# Binding a strand edge in a leucine-rich protein

An exposed β-strand poses a double chemical problem: its backbone needs hydrogen-bond partners in the proper geometry, while its side chains need neighbours of suitable size and polarity. The target here, a member of the acidic leucine-rich nuclear phosphoprotein 32 family, presents such a strand, flanked by a short helix and loops, to a 66-residue minibinder.

Target sequence: AEFVNLEFLSLINVGLISVSNLPKLPKLKKLELSDNRICGGLDMLAEKLPNLTHLNLSGNKLKDISTLEPLKKLECLKSLDLFNCEVTNLNDYRESVFKLLPQLTYLDGYDREDREAPDSDAEVDGVDEEEDDEGESGS

Starting binder: DSYRVSITGSENTVIEEFVIRDGKLVLKLPDGTMEIDPAEDPDRPKEYLFVTDKGQVLYARTIRLN

In silico complex, binder last:
């Protein structure tokens, strides 16, 4: 039987080198893997986490755009964070990532037009959170 | 029901394996195994602190979503 109820998993600073041992989590929407030692091997993410929308790989050991190629198969992926990875130092980094991942809306917190992403820990709808008196959010 | 799990390690923490077994999240470290159950009550998160003989620290928190 699969553990199907997990929607958010965070594994920060736990020395991970590989994501190949991740269990199958069909409902997982957000995966936080900050400050690990991942340098590639992202192939299994699409098979294990088919509905993933948010992936944070900040502070890992990713050097080349080519290591991100497997993320193309994450068809629901909306947000990717790569802060403090060497890959962010490449010329034309943002353009290259958005060309590789056309499904992606936000890279490192900003879209293609440099607009800041909504607060990722608030709501999934992207409605204006500061004015919470909207009564019928699409009943 | 849905769940959130967050796991944070100390500077020297290494997880070798991460699996789901018997409804639990099982973390294998070099000198031990940590098992994390889903929270059963949406109002009562479960918290875990695991400290190994070698000084590795793992803090985990699980939350049941309604």
């Amino acid at each position: 039987a699969e553990f199907v109820n997990l929607e958010f998993l965070s594994l920060i600073n736990v020395g991970l080198i590989s994501v190949s041992n991740l269990p199958k989590l069909p409902k997982l929407k957000k995966l936080e893997l900050s400050d690990n030692r991942i340098c590639g091997g992202l192939d299994m993410l699409a098979e294990k986490l088919p509905n993933l929308t948010h992936l944070n790989l900040s502070g890992n050991k990713l050097k080349d755009i080519s290591t991100l190629e497997p993320l193309k198969k994450l068809e629901c992926l909306k947000s990717l964070d790569l802060f403090n990875c060497e890959v962010t130092n490449l010329n034309d980094y943002r353009e290259s990532v958005f060309k590789l991942l056309p499904q992606l809306t936000y890279l490192d917190g900003y879209d293609r037009e440099d607009r800041e992403a909504p607060d990722s820990d608030a709501e999934v709808d992207g409605v204006d959170e500061e004015e919470d008196d909207e009564g019928e959010s699409g009943s | 029901d849905s769940y959130r799990v967050s796991i944070t390690g100390s500077e020297n923490t290494v997880i070798e394996e991460f699996v789901i077994r018997d409804g639990k999240l099982v973390l294998k470290l070099p000198d031990g195994t940590m098992e994390i159950d889903p929270a059963e009550d949406p109002d009562r998160p479960k918290e875990y602190l695991f400290v190994t003989d070698k000084g590795q620290v793992l803090y985990a928190r699980t939350i049941r979503l309604n």

At the start, the binder's first strand pairs with the target through the backbones of binder Tyr3, Val5, Ile7 and Gly9. Its second strand lies against target Phe3, Leu9, Leu11, Leu22 and Pro23.

All structures and changes in binding are computed predictions, unconfirmed by measurement. Each variant is made from the running best, initially the starting binder, and compared with it.

## 1. R4Y

Binder Arg4, in the first strand, rests against target Phe8. What happens when aromatic tyrosine replaces it?

Result: Predicted binding is essentially unchanged, and Arg4 stays. Tyrosine also meets Phe8, suggesting that a ring and arginine's long stem serve similarly here. Binder Phe18 trades target Leu9 for Leu16.

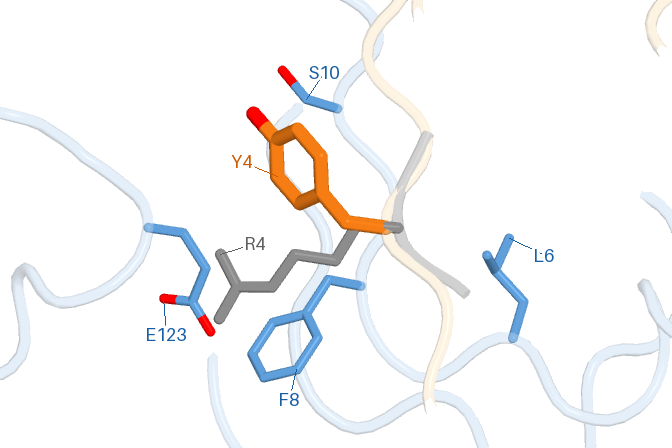
R4Y near target Leu6, Phe8, Ser10 and Glu123, with the old side chain gray, the new one orange and target residues blue. The close-ups each come from a single predicted structure, whose polar contacts are dashed; the text counts only contacts that most of the models share.

## 2. D1L and G9Q

Binder Asp1 hydrogen-bonds through its backbone to target Asn5, while Gly9, ending the first strand, bonds to target Ile12 and Asn13. How do leucine and glutamine fare in their places?

Result: Predicted binding is weaker, and neither mutation is kept. Leu1 preserves the Asn5 bond. Gln9 bonds to target Asn13 and touches Val14, but loses the Ile12 pairing, and binder Ser10 and Tyr3 also lose contacts. Disturbed strand pairing is a plausible cause, though the mutations are not separated.

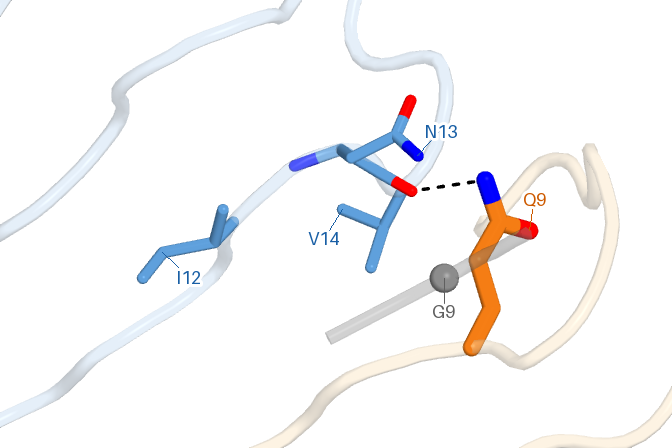
G9Q beside target Ile12, Asn13 and Val14.

## 3. T13L and F18H

Binder Thr13, in a loop, grazes target Asn13, Val14 and Gly15. Binder Phe18, in the second strand, sits among target Leu9, Leu11, Leu22 and Pro23. What follows from a greasier loop and a more polar ring?

Result: The pair is predicted to destabilize the complex greatly and is dropped. Leu13 gains packing on target Val14 and a backbone bond with Gly15, and binder Arg4 forms a salt bridge with target Glu123. His18, however, shifts to target Leu16 and Asn21. Leaving the hydrophobic cluster probably outweighs those gains, although neither mutation is tested alone.

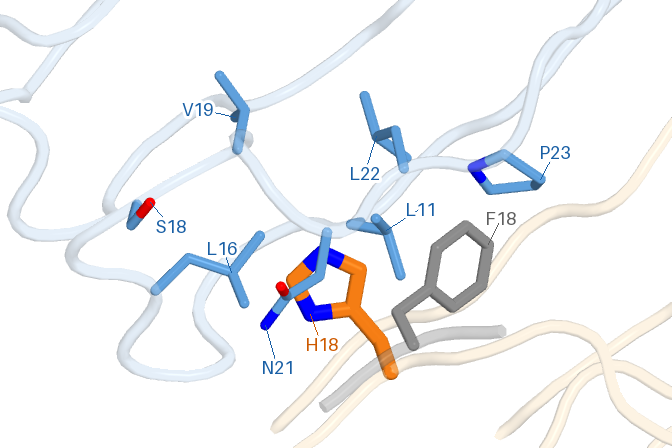
F18H with target Leu11, Leu16, Asn21, Leu22 and Pro23.

## 4. S2V and F18K

Binder Ser2, just before the first strand, touches and hydrogen-bonds to target Glu7, while binder Phe18 covers the target's leucine cluster. What do valine and lysine do here?

Result: The modelled interaction gets far weaker, so both are discarded. No reliable pose emerges. Valine lacks serine's hydroxyl and lysine brings charge to a nonpolar patch, so either could contribute.

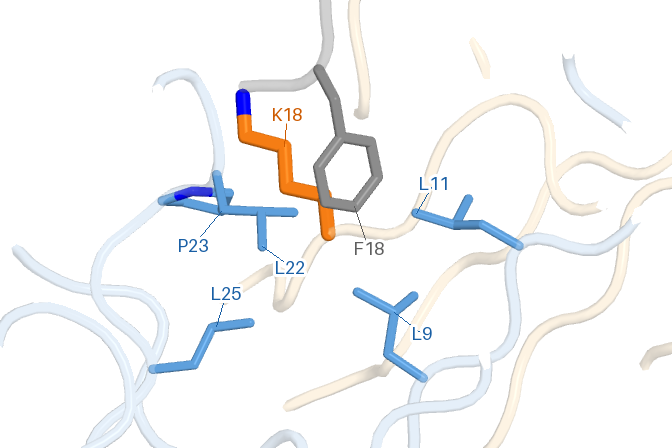
F18K laid onto the earlier design's pose, near target Leu9, Leu11, Leu22, Pro23 and Leu25.

## 5. E11L

Binder Glu11 lies in a loop and only brushes target Asn13. Does exchanging its charge for a hydrocarbon matter?

Result: Predicted binding stays about the same, and Glu11 remains. Leucine is just as peripheral, which probably explains the indifference. Binder Tyr3 moves its packing from target Asn5 to Phe3.

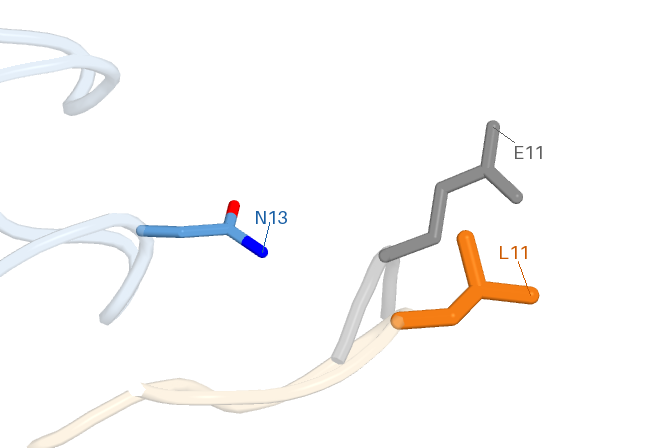
E11L next to target Asn13.

## 6. V5D

Binder Val5, in the first strand, pairs its backbone with target Phe8 and Ser10 and presses against Leu6 and Leu9. How does similarly sized aspartate compare?

Result: Predicted binding is sharply reduced, and Val5 stays. The binder cannot be placed with confidence. A likely reason is the cost of stripping water from a carboxylate between leucines that offer it no polar partner.

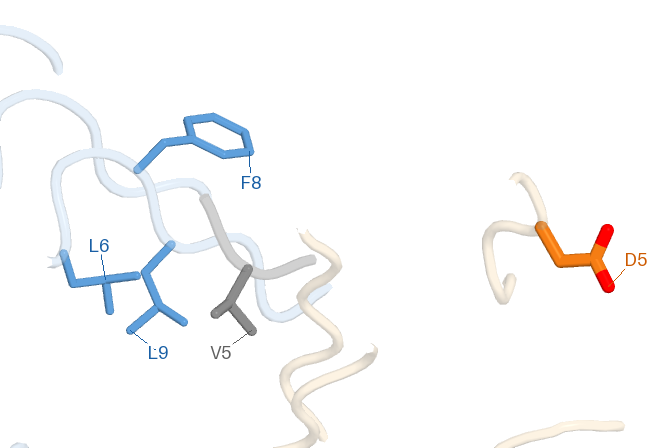
V5D overlaid on the earlier design's pose, with target Leu6, Phe8 and Leu9.

## 7. G9N

Binder Gly9 makes backbone hydrogen bonds to target Ile12 and Asn13. What is the effect of giving it a small amide side chain?

Result: This mutation is predicted to destabilize the complex severely and is not kept. The pose is uncertain, but together with variant 2 the outcome suggests that this strand end needs glycine's small size or backbone freedom.

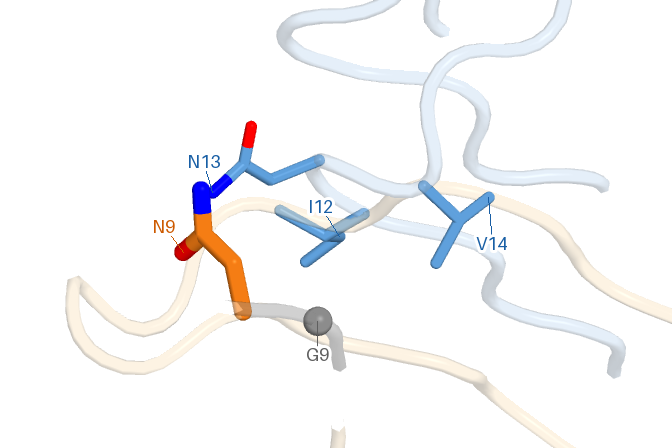
G9N placed on the earlier design's pose, beside target Ile12, Asn13 and Val14.

## 8. S2P and I15T

Binder Ser2 hydrogen-bonds to target Glu7, and binder Ile15, in a loop, holds target Val14 by both backbone pairing and packing. What happens with proline and threonine?

Result: Predicted binding is much weaker, with no dependable pose, and the pair is set aside. Proline removes a hydroxyl and constrains the backbone, while threonine makes a nonpolar contact more polar. Either might be responsible.

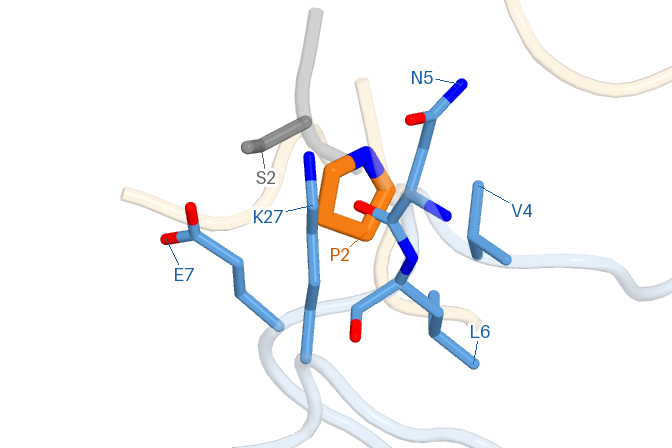
S2P laid onto the earlier design's pose, near target Val4, Asn5, Leu6, Glu7 and Lys27.

## 9. L58N

Binder Leu58, in the sixth strand, scarcely reaches target Val14. What does polar asparagine change?

Result: The modelled interaction gets much weaker, and Leu58 is retained. No trustworthy pose is found, and so marginal a contact does not explain the loss. The leucine may instead support the binder's own fold.

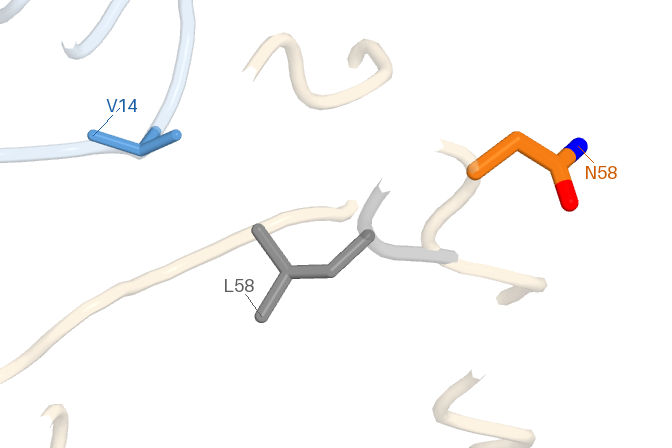
L58N near target Val14.

## 10. F18I

Binder Phe18 lays its ring against target Leu9, Leu11, Leu22 and Pro23. How does a smaller, branched hydrocarbon compare?

Result: Predicted binding is far stronger, and this variant becomes the running best. Ile18 keeps Leu11 and Pro23, gives up Leu9 and Leu22, and gains a backbone hydrogen bond with target Asn21. Removing the bulky ring may let the second strand settle close enough to pair while the patch stays hydrophobic.

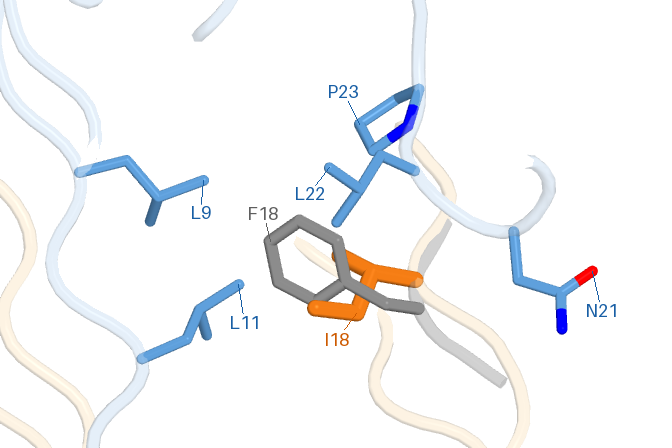
F18I among target Leu9, Leu11, Asn21, Leu22 and Pro23.

## 11. I15Y

Binder Ile15 leans on target Val14 and bonds to its backbone. With Ile18 now in place, what does tyrosine do in this loop?

Result: Predicted binding is greatly reduced, so the mutation is dropped. The pose is unresolved, but the large ring may not fit where the two backbones meet.

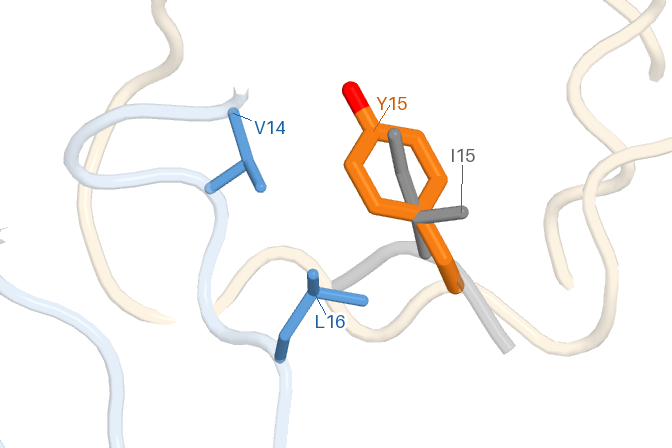
I15Y beside target Val14 and Leu16.

## 12. V5L

In the running best, binder Val5 touches target Phe3, Leu6 and Leu9 and pairs with Phe8 and Ser10. What comes of leucine's extra carbon?

Result: The modelled interaction becomes far weaker, and valine stays. Leu5 retains the backbone bonds and both leucine contacts but loses Phe3. That alone hardly explains so large an effect; valine's compact shape and preference for strands may also matter.

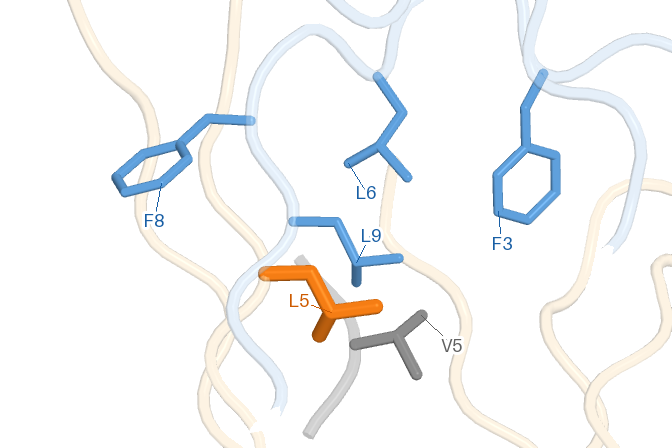
V5L with target Phe3, Leu6, Phe8 and Leu9.

## 13. S6D

Binder Ser6, in the first strand, makes only glancing contact with target Ser10. How does aspartate fare at this position?

Result: The mutation is predicted to stabilize the complex and joins F18I in the running best. Asp6 now rests against Ser10. Side chains alternate sides along a strand, so it probably points away from the leucines that binder Val5 faces, into surroundings where a charge can stay hydrated.

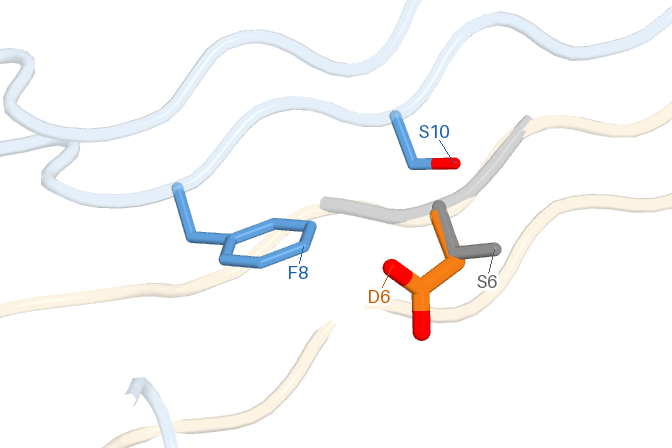
S6D near target Phe8 and Ser10.

## 14. I15L and I36L

Binder Ile15 packs and pairs with target Val14, while binder Ile36, in the fourth strand, just skims target Phe3. What happens when both become leucine?

Result: Predicted binding is improved, and both mutations are carried forward. Each leucine keeps its predecessor's contacts, and binder Thr62 newly meets target Phe3. Subtle repacking is a reasonable inference, but neither mutation can take the credit alone.

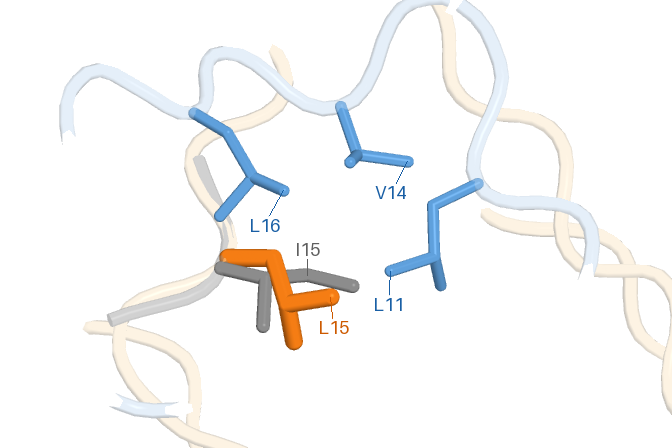
I15L beside target Leu11, Val14 and Leu16.

## 15. T8W

Binder Thr8, in the first strand, is barely within reach of target Ile12 and Val14. What does a large indole ring contribute?

Result: Predicted binding is about level, and Thr8 stays. Trp8 does lie against Ile12, but this contact may be too exposed to yield a net gain.

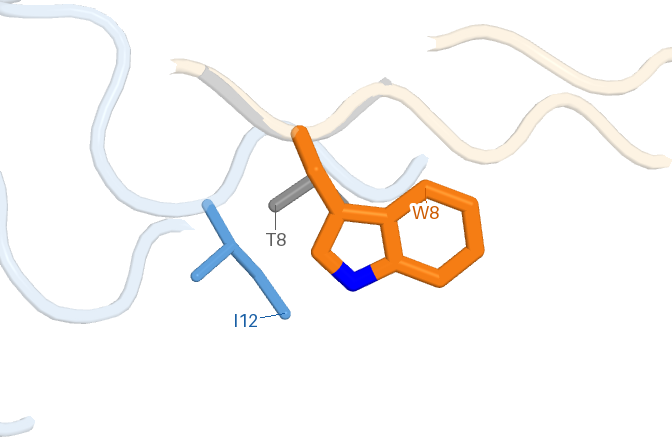
T8W near target Ile12, with the old binder laid onto the new pose.

## 16. L15K

Binder Leu15 engages target Val14 through both side chain and backbone. How does flexible, charged lysine compare?

Result: Predicted binding is much weaker, and Leu15 remains. Lys15 holds no steady target contact. Binder Thr13 and Val14 now pair with the backbone of target Val14, but Thr13 loses its packing there, and binder Gly9 loses its bond to target Asn13. A nonpolar residue at position 15 seems to anchor the loop.

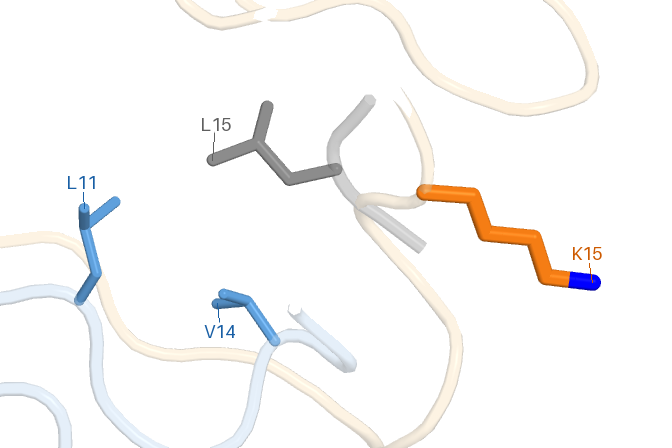
L15K with target Leu11 and Val14.

## 17. I7M

Binder Ile7, in the first strand, pairs with target Ser10 and Ile12 and contacts Leu11. What changes with unbranched methionine?

Result: The modelled interaction is about as strong as before, so Ile7 stays. Met7 reproduces the same contacts, suggesting some tolerance for hydrophobic shape here.

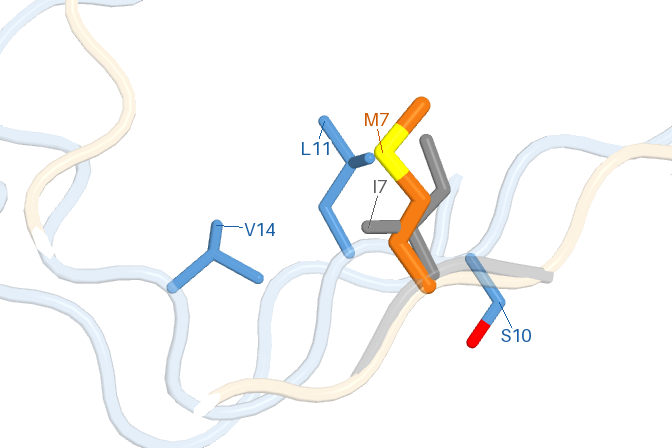
I7M near target Ser10, Leu11 and Val14.

## 18. I18L

Binder Ile18 touches target Leu11 and Pro23 and bonds to the backbone of Asn21. Does moving its branch point matter?

Result: Predicted binding is effectively unchanged, and Ile18 is retained. Leu18 keeps those interactions and adds target Leu9 and Leu22. Phenylalanine reaches the same side chains but lacks the Asn21 bond, so backbone pairing probably matters more here than wider packing.

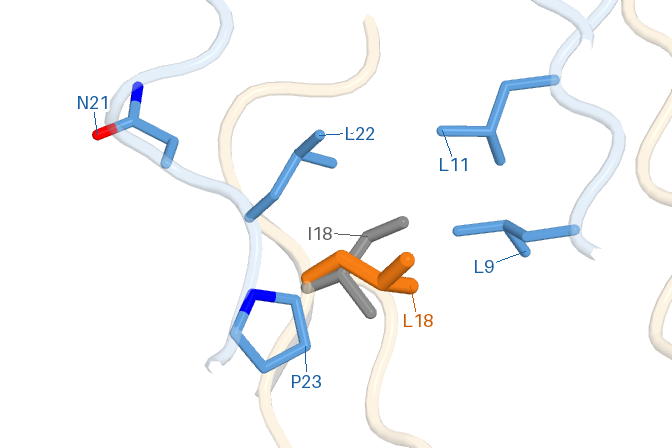
I18L among target Leu9, Leu11, Asn21, Leu22 and Pro23.

## 19. V5I and L15W

Binder Val5 nestles against target Phe3, Leu6 and Leu9, and binder Leu15 against target Val14. What follows from enlarging both?

Result: Together they are predicted to destabilize the complex greatly, and neither is kept. No reliable pose is available. Crowding at either site would fit variants 11 and 12, but the two effects cannot be separated.

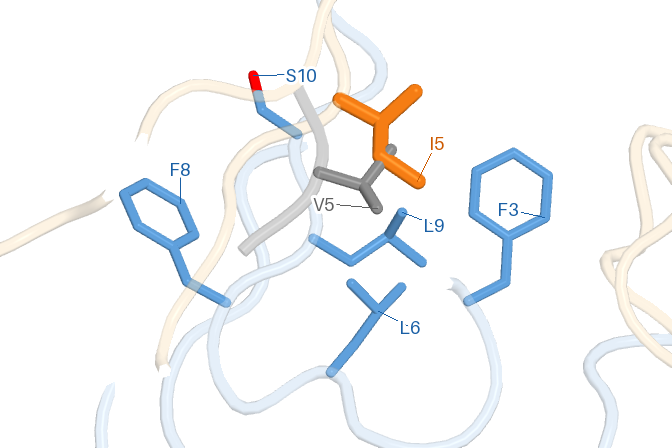
V5I with target Phe3, Leu6, Phe8, Leu9 and Ser10.

## What this target wants from a binder

The overall best is variant 14, carrying S6D, I15L, F18I and I36L. Its predicted binding is far stronger than the starting binder's, and its interface is modelled with confidence.

Final binder: DSYRVDITGSENTVLEEIVIRDGKLVLKLPDGTMELDPAEDPDRPKEYLFVTDKGQVLYARTIRLN

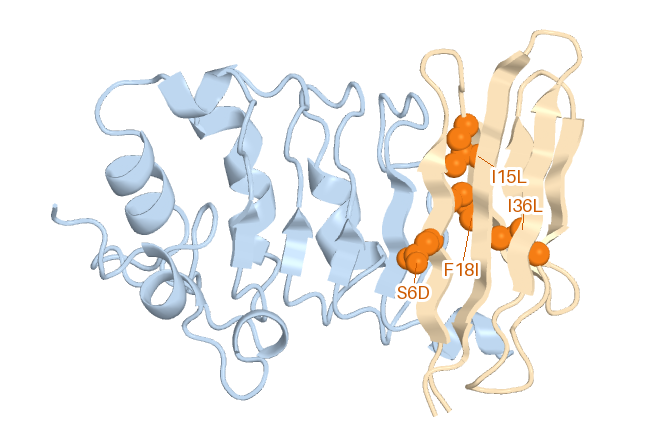
The final complex, with the target pale blue, the binder pale orange and side chains that differ from the start as orange spheres.

The predictions favor a binder that pairs its backbone along the target from Glu7 to Asn13, using binder positions 3, 5, 7 and 9. They prefer compact valine at 5 and glycine at 9, accept isoleucine or methionine at 7, and favor aspartate over serine at 6, opposite target Ser10.

Binder positions 15 and 18 combine packing with backbone bonds to target Val14 and Asn21, respectively, and both do best in the models with leucine or isoleucine. Binder Ile20, Leu25, Pro38 and Thr62 complete the interface around target Phe3. The more hydrophobic residues tried at binder positions 4, 8 and 11 bring no predicted benefit.

The predictions argue against charge at binder positions 5 and 15, and probably 18, as well as aromatic bulk at 15 or 18, a longer side chain at 5, amide side chains at 9 and asparagine in place of Leu58. Overall, they favor modest aliphatic side chains that cover the target's hydrophobic patches while letting the backbones meet.